Substitutions in a minibinder against a Fusarium heterokaryon incompatibility domain-containing protein

The target is a heterokaryon incompatibility domain-containing protein from Fusarium, possibly a single domain of it: MPSLNRYFYEPLSAQDAVRLIVLYPATDQEVPLTCSIIQHRLSTQALGYYAVSYAWGKHQFSATLEIKCDGTSSNSLRITPNVDVLLRCLRASDETRCWWIDAICLDQENDAEKAEQIPAMGRIFAQAQQVHIWLGPRTR

The starting design is a 67-residue minibinder: DDYDEEREEIIKEIIRFIRRLARDPARFDDVENFRIITINMRELKERYGDYASEILAYILKFLRAFQ

Predicted starting complex, target first:
Amino acid sequence: MPSLNRYFYEPLSAQDAVRLIVLYPATDQEVPLTCSIIQHRLSTQALGYYAVSYAWGKHQFSATLEIKCDGTSSNSLRITPNVDVLLRCLRASDETRCWWIDAICLDQENDAEKAEQIPAMGRIFAQAQQVHIWLGPRTR
Amino acid sequence: DDYDEEREEIIKEIIRFIRRLARDPARFDDVENFRIITINMRELKERYGDYASEILAYILKFLRAFQ
């Protein structure tokens, strides 16, 4: 099968800009993950979003997230199995929601951007409407 | 496994702590064999005002130690 084009991040538009994932709903958990990525300025406080704290897990990027870039095209971002499971658990059946998840909202290949964004994470979590903390599998 | 039991008890104590900080701010979900705690930030801020962000930072730091 032909692969989709790789997703490339747009540069952050402002010092206080963050990326949010607009996670699209699905009624069947097996439907492929799709989202859009938008930029939000923390200073405006105009958008409601939820933030996730989670463990990254294994370094194998074996799962795929489709990123809708306009009305008819999609690009792909490779994600870890933990992020794949997390997104499927967060995905609603009938509504879209904005999320901040550092594995996706930070350009992991851009060290300068990460250096600027990591100190801002406290503010990102504090402005969220909800914070979801992923503790991993239930122990027996 | 005693380690897993101790970890579960600490998590339960953190959930109780979160519930005392703000009425019904935390929900514990068990979906596809992993657990999510949800914190309602509006309720946390209503109860603790300017300290809500500091409390959240403490909770996240503590819980991430068990991931």

All structures and binding effects described here are computational predictions, and none was measured experimentally.

The first step, F28V/N40I, is predicted to weaken binding greatly. In the parent sequence, F28 only grazes target R138, and N40, on the binder's second strand, only grazes target Q129. The variant cannot be placed reliably on the target, and such slight contacts do not explain the loss.

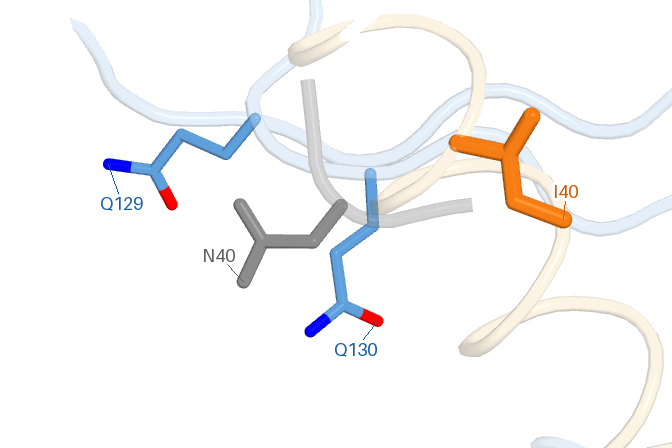
N40I overlaid on the parent's pose near target Q129 and Q130, with the old side chain gray, the new one orange and target residues blue. Each close-up shows one of several predicted models, with close polar atoms joined by dashes; a bond that most other predictions lack is treated as absent in the text.

With I39W/M41L, predicted affinity is far lower. Binder I39 forms a backbone hydrogen bond with target V131 and rests against I133. Binder M41, in the second helix, contacts target A126 and A128 through V131, with a backbone hydrogen bond to Q129. No dependable pose remains. Tryptophan may be too bulky, or branched leucine may fit less well than flexible methionine, but the effects cannot be separated.

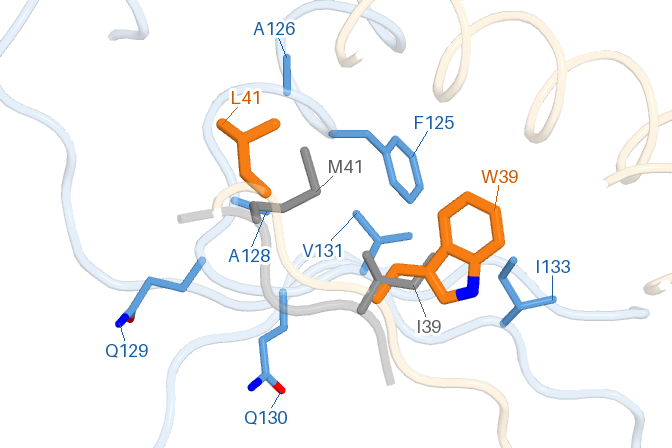
I39W/M41L beside target F125, A126, Q129, V131 and I133.

I37E/S53L is expected to reduce affinity sharply. Binder I37 pairs its backbone with target I133 and lays its side chain against L135, while binder S53, in the third helix, scarcely reaches target A126. The variant's placement is uncertain. A carboxylate on this hydrophobic surface is a plausible cause, although the leucine may contribute.

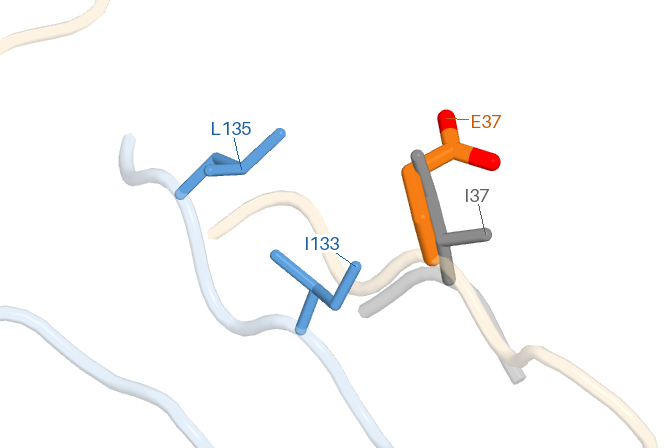
I37E beside target I133 and L135.

R35G is predicted to be deleterious. Binder R35 hydrogen-bonds to the backbone of target L135, G136 and P137 and lies against L135 and R138. Glycine keeps only the backbone bond to L135. The lost contacts, together with greater flexibility in the pairing strand, probably account for the decline.

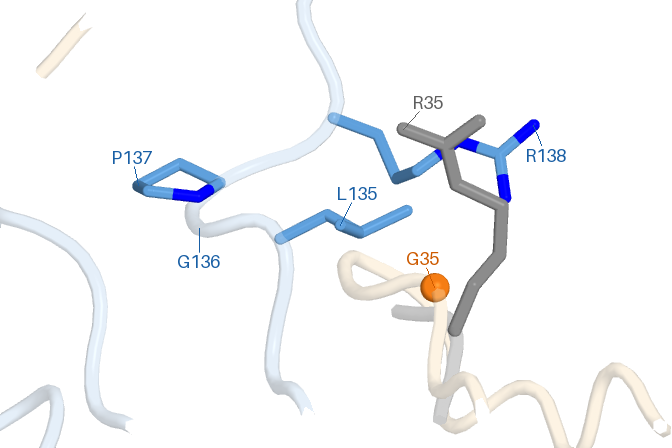
R35G beside target L135, G136, P137 and R138.

The next step, E8Q, is predicted to be neutral. Neither residue at this position in the binder's first helix keeps a stable contact with the target, so removing the charge appears to matter little. The parent sequence is retained.

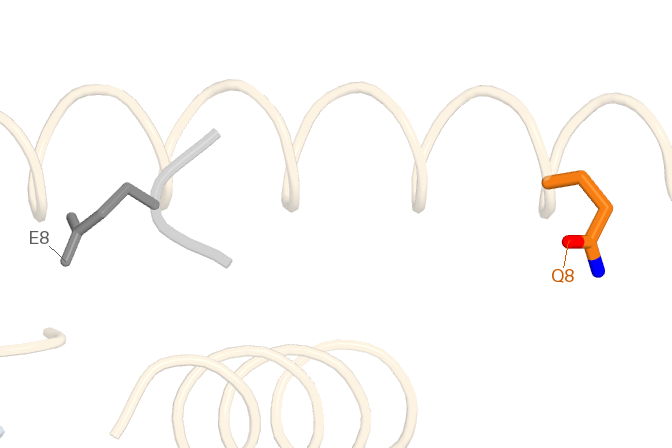
E8Q with the old binder overlaid on the new pose and no target residue close enough to draw.

Predicted affinity falls steeply with V31T/I37E. The substitutions add a hydroxyl where binder V31, on the first strand, meets target C89, and again put a charge where I37 meets target L135. No reliable complex emerges. Two poor variants now share I37E, which casts suspicion on it without isolating it.

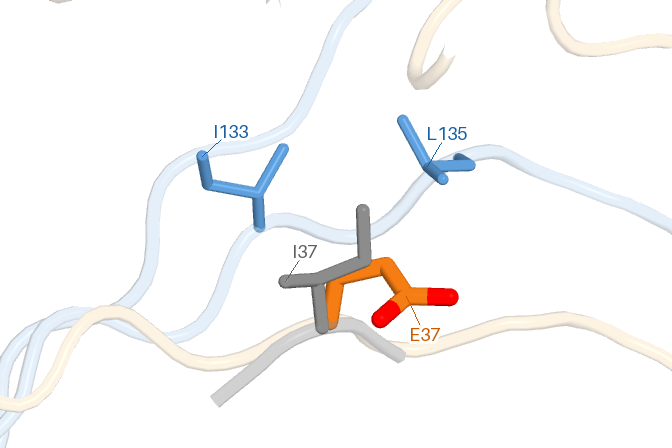
I37E beside target I133 and L135.

E8D leaves predicted affinity essentially unchanged. Unlike glutamate, the shorter aspartate touches and hydrogen-bonds to target T139, while binder R35 now lies near the like-charged target R138. These changes may offset each other, or both may be minor, and the substitution is not kept.

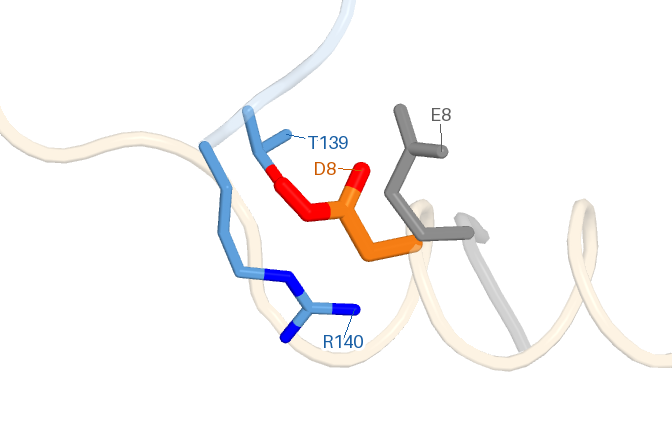
E8D near target T139 and R140, with the old binder overlaid on the new pose.

L63Y is expected to have little effect on affinity. Leucine in the binder's third helix contacts target I133, and tyrosine extends that contact to L135. The site seems to have room for an aromatic ring without rewarding it, so the parent sequence stands.

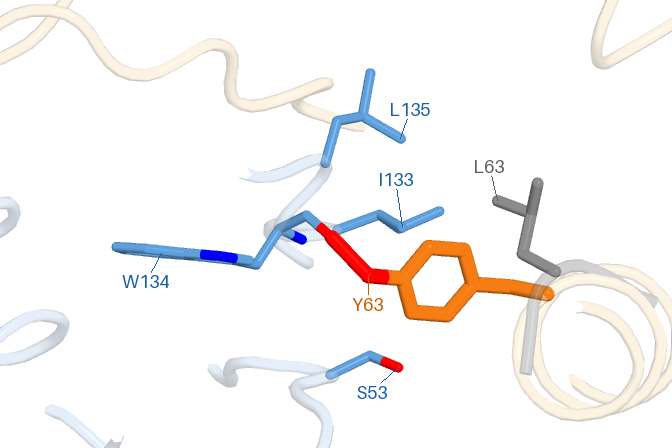
L63Y beside target I133, W134 and L135.

I37T is predicted to weaken binding. Threonine keeps the β-branching that suits a strand, but offers target L135 a smaller, more polar side chain, and the pose becomes uncertain. Together with the glutamate variants, this suggests that binder position 37 needs hydrophobic character.

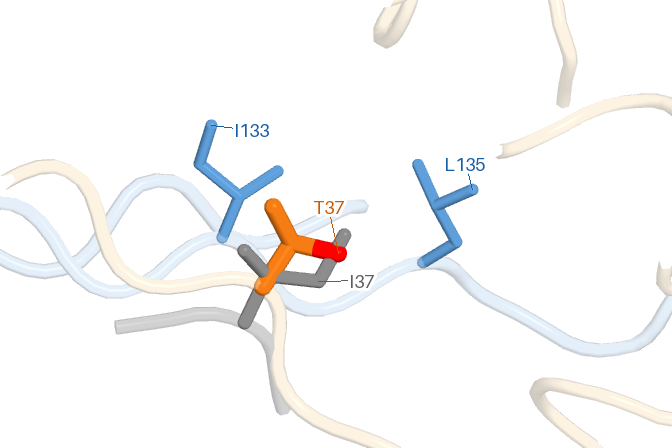
I37T beside target I133 and L135.

For I39G, predicted affinity is much lower. Glycine removes the side chain that covered target I133, and the model no longer settles on a pose. It could in principle still bond to the backbone of target V131, so lost packing and a less stable binder strand are the likely causes.

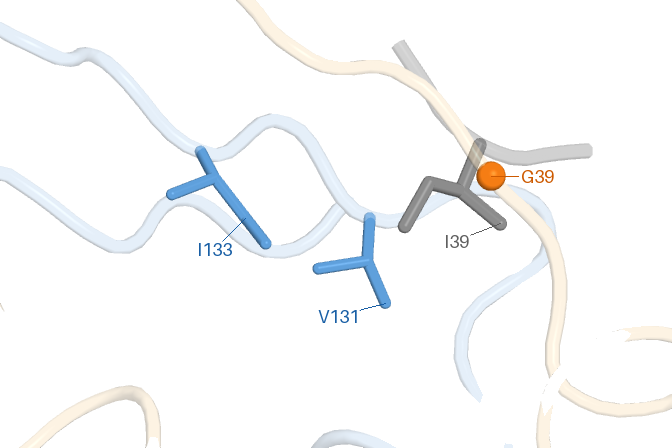
I39G beside target V131 and I133.

N40L is expected to reduce affinity severely. Binder N40 has only marginal contact with target Q129, yet the leucine variant has no trustworthy pose. The contacts do not explain this. Since N40I also appeared in a poor variant, asparagine may help shape the binder where its strand gives way to the second helix.

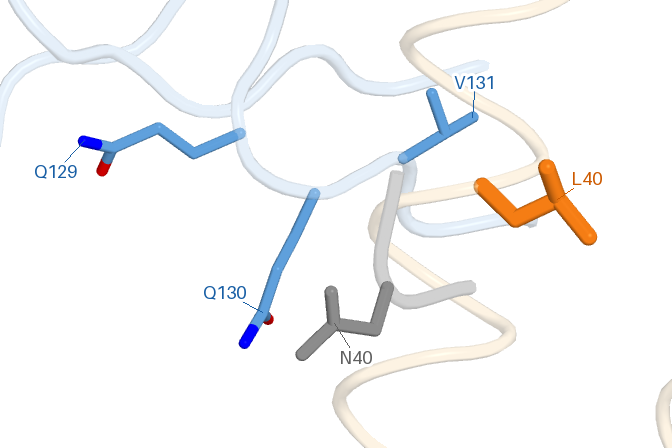
N40L overlaid on the parent's pose near target Q129, Q130 and V131.

The pair R35S/I39Q is predicted to be strongly deleterious. Serine lacks the reach of binder R35 along target L135 to R138, and glutamine brings a polar amide to where I39 met target I133. The binding mode is unresolved. Both positions were sensitive to glycine, so either substitution could be responsible.

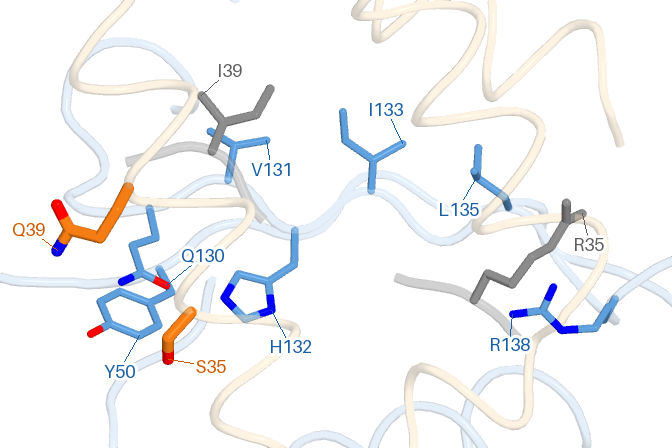
R35S/I39Q overlaid on the parent's pose near target V131, I133, L135 and R138.

I39A/L60Y is predicted to weaken binding substantially. Binder I39 and L60, the latter in the third helix, both touch target I133, and L60 also touches F125. The variant has no well-defined pose. Shrinking one side chain and enlarging its neighbor may disrupt their shared hydrophobic packing, though the tyrosine's own effect is unknown.

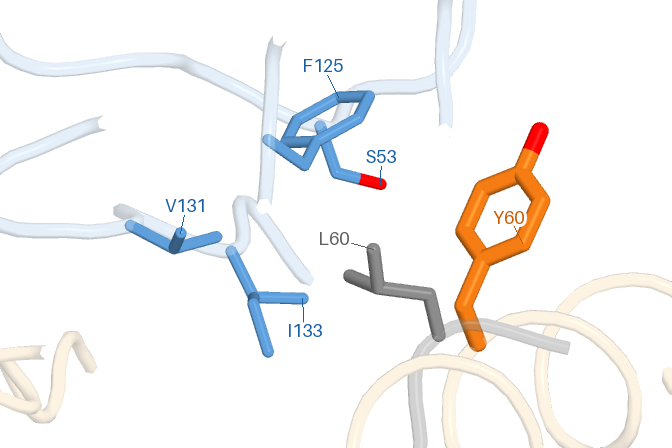
L60Y overlaid on the parent's pose near target F125, V131 and I133.

With N33E/S53P, predicted affinity is far higher, and this variant becomes the parent sequence. Binder E33 keeps the loop's backbone hydrogen bond to target R138, and P53, like serine, only brushes target A126. The contact changes lie elsewhere. Binder I14 and I15 now meet target L135, and R35 lies near the like-charged R138, while K45 loses its hydrogen bond to target A126 and L60 leaves target I133. Glutamate may complement the positive charge of R138, and proline may adjust how the helices sit, but neither can be credited alone.

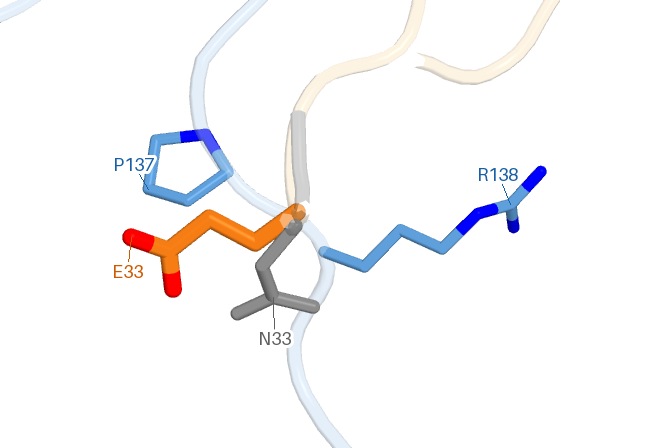
N33E beside target P137 and R138.

F34D/K45R is expected to reduce affinity markedly from this new parent. Binder F34 rests on target V85, whereas aspartate only skims C89 and W134. Binder R45 regains the hydrogen bond to the backbone of target A126 and L60 returns to I133, but D4 loses target T139, and I14 and I15 lose L135. Exchanging an aromatic ring for a charge at a hydrophobic site probably outweighs the gains.

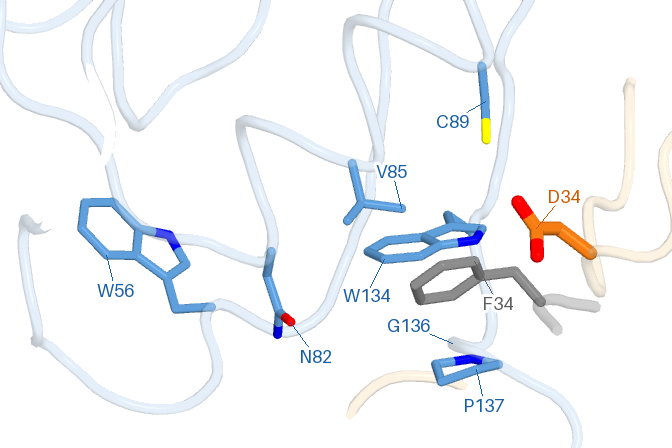
F34D among target V85, C89, W134, G136 and P137.

F34D/A57M is likewise predicted to be highly deleterious. Here the aspartate has no lasting target contact. Binder M57 reaches target G122, where alanine made no steady contact, and binder R35, P53 and L60 gain interactions, while D4, I14 and Q67 lose some. Two large losses with different partners point to F34D, although it is never tested alone.

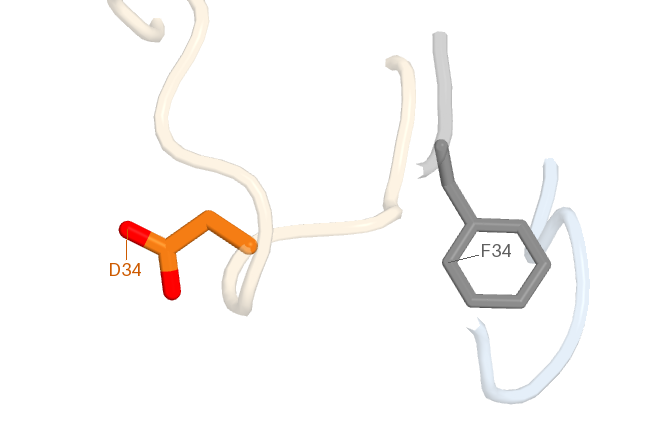
F34D with the old binder overlaid on the new pose and no target residue close enough to draw.

I36V is predicted to strengthen binding and is carried forward. Both side chains at this position in the binder's second strand lie against target W134. With valine, binder V31 also reaches W134, while M41 loses contact with target Q130. Removing one methylene group may let the two binder strands settle more closely around the tryptophan.

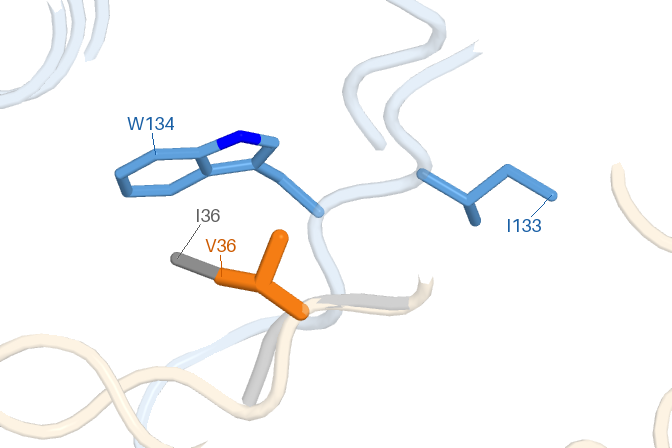
I36V beside target I133 and W134.

The best design overall carries N33E/I36V/S53P. Its predicted affinity is far higher than that of the starting design, and its interface is modelled with confidence: DDYDEEREEIIKEIIRFIRRLARDPARFDDVEEFRVITINMRELKERYGDYAPEILAYILKFLRAFQ

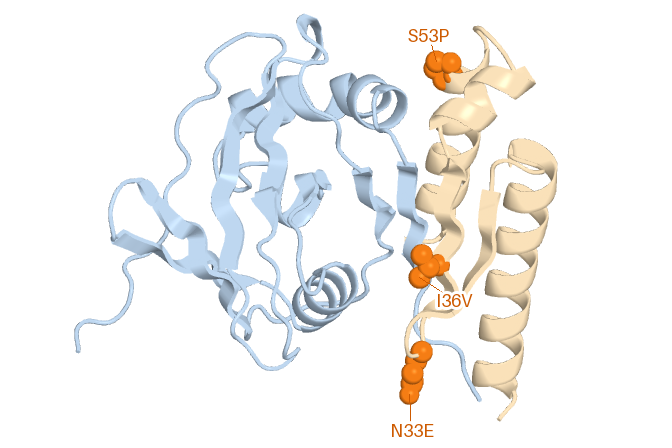
The whole final complex, with the target pale blue, the binder pale orange and the side chains that differ from the start as orange spheres.

The predictions favor a binder that pairs a strand with the target's V131 to L135 strand. Binder R35, I37 and I39 make backbone hydrogen bonds to target L135, I133 and V131, flanked by bonds from E33 to target R138 and from M41 to target Q129. Isoleucine is preferred over the alternatives tried at binder positions 37 and 39, and arginine over glycine at 35.

Hydrophobic side chains are favored on both sides of this pairing. On one side, binder V31, the aromatic F34 and the compact V36 gather around target W134, V85 and C89. On the other, binder I11, I14 and I15 cover target L135, while M41, L56, L60 and L63 cover the patch formed by target F125, V131 and I133. At the edge, binder D30 forms a salt bridge with target R138. The best design also has E33 and P53, whose predicted benefit is established only as a pair.

The predictions argue against charge at binder position 34, polar residues at 37, glycine in the pairing strand, and small, polar or very bulky replacements at 39, though several of these were tried only in combination. They also favor keeping N40 over a hydrophobic replacement, despite its slight contact. Binder positions 8 and 63 tolerate the substitutions tried, but their added contacts bring no predicted gain in affinity.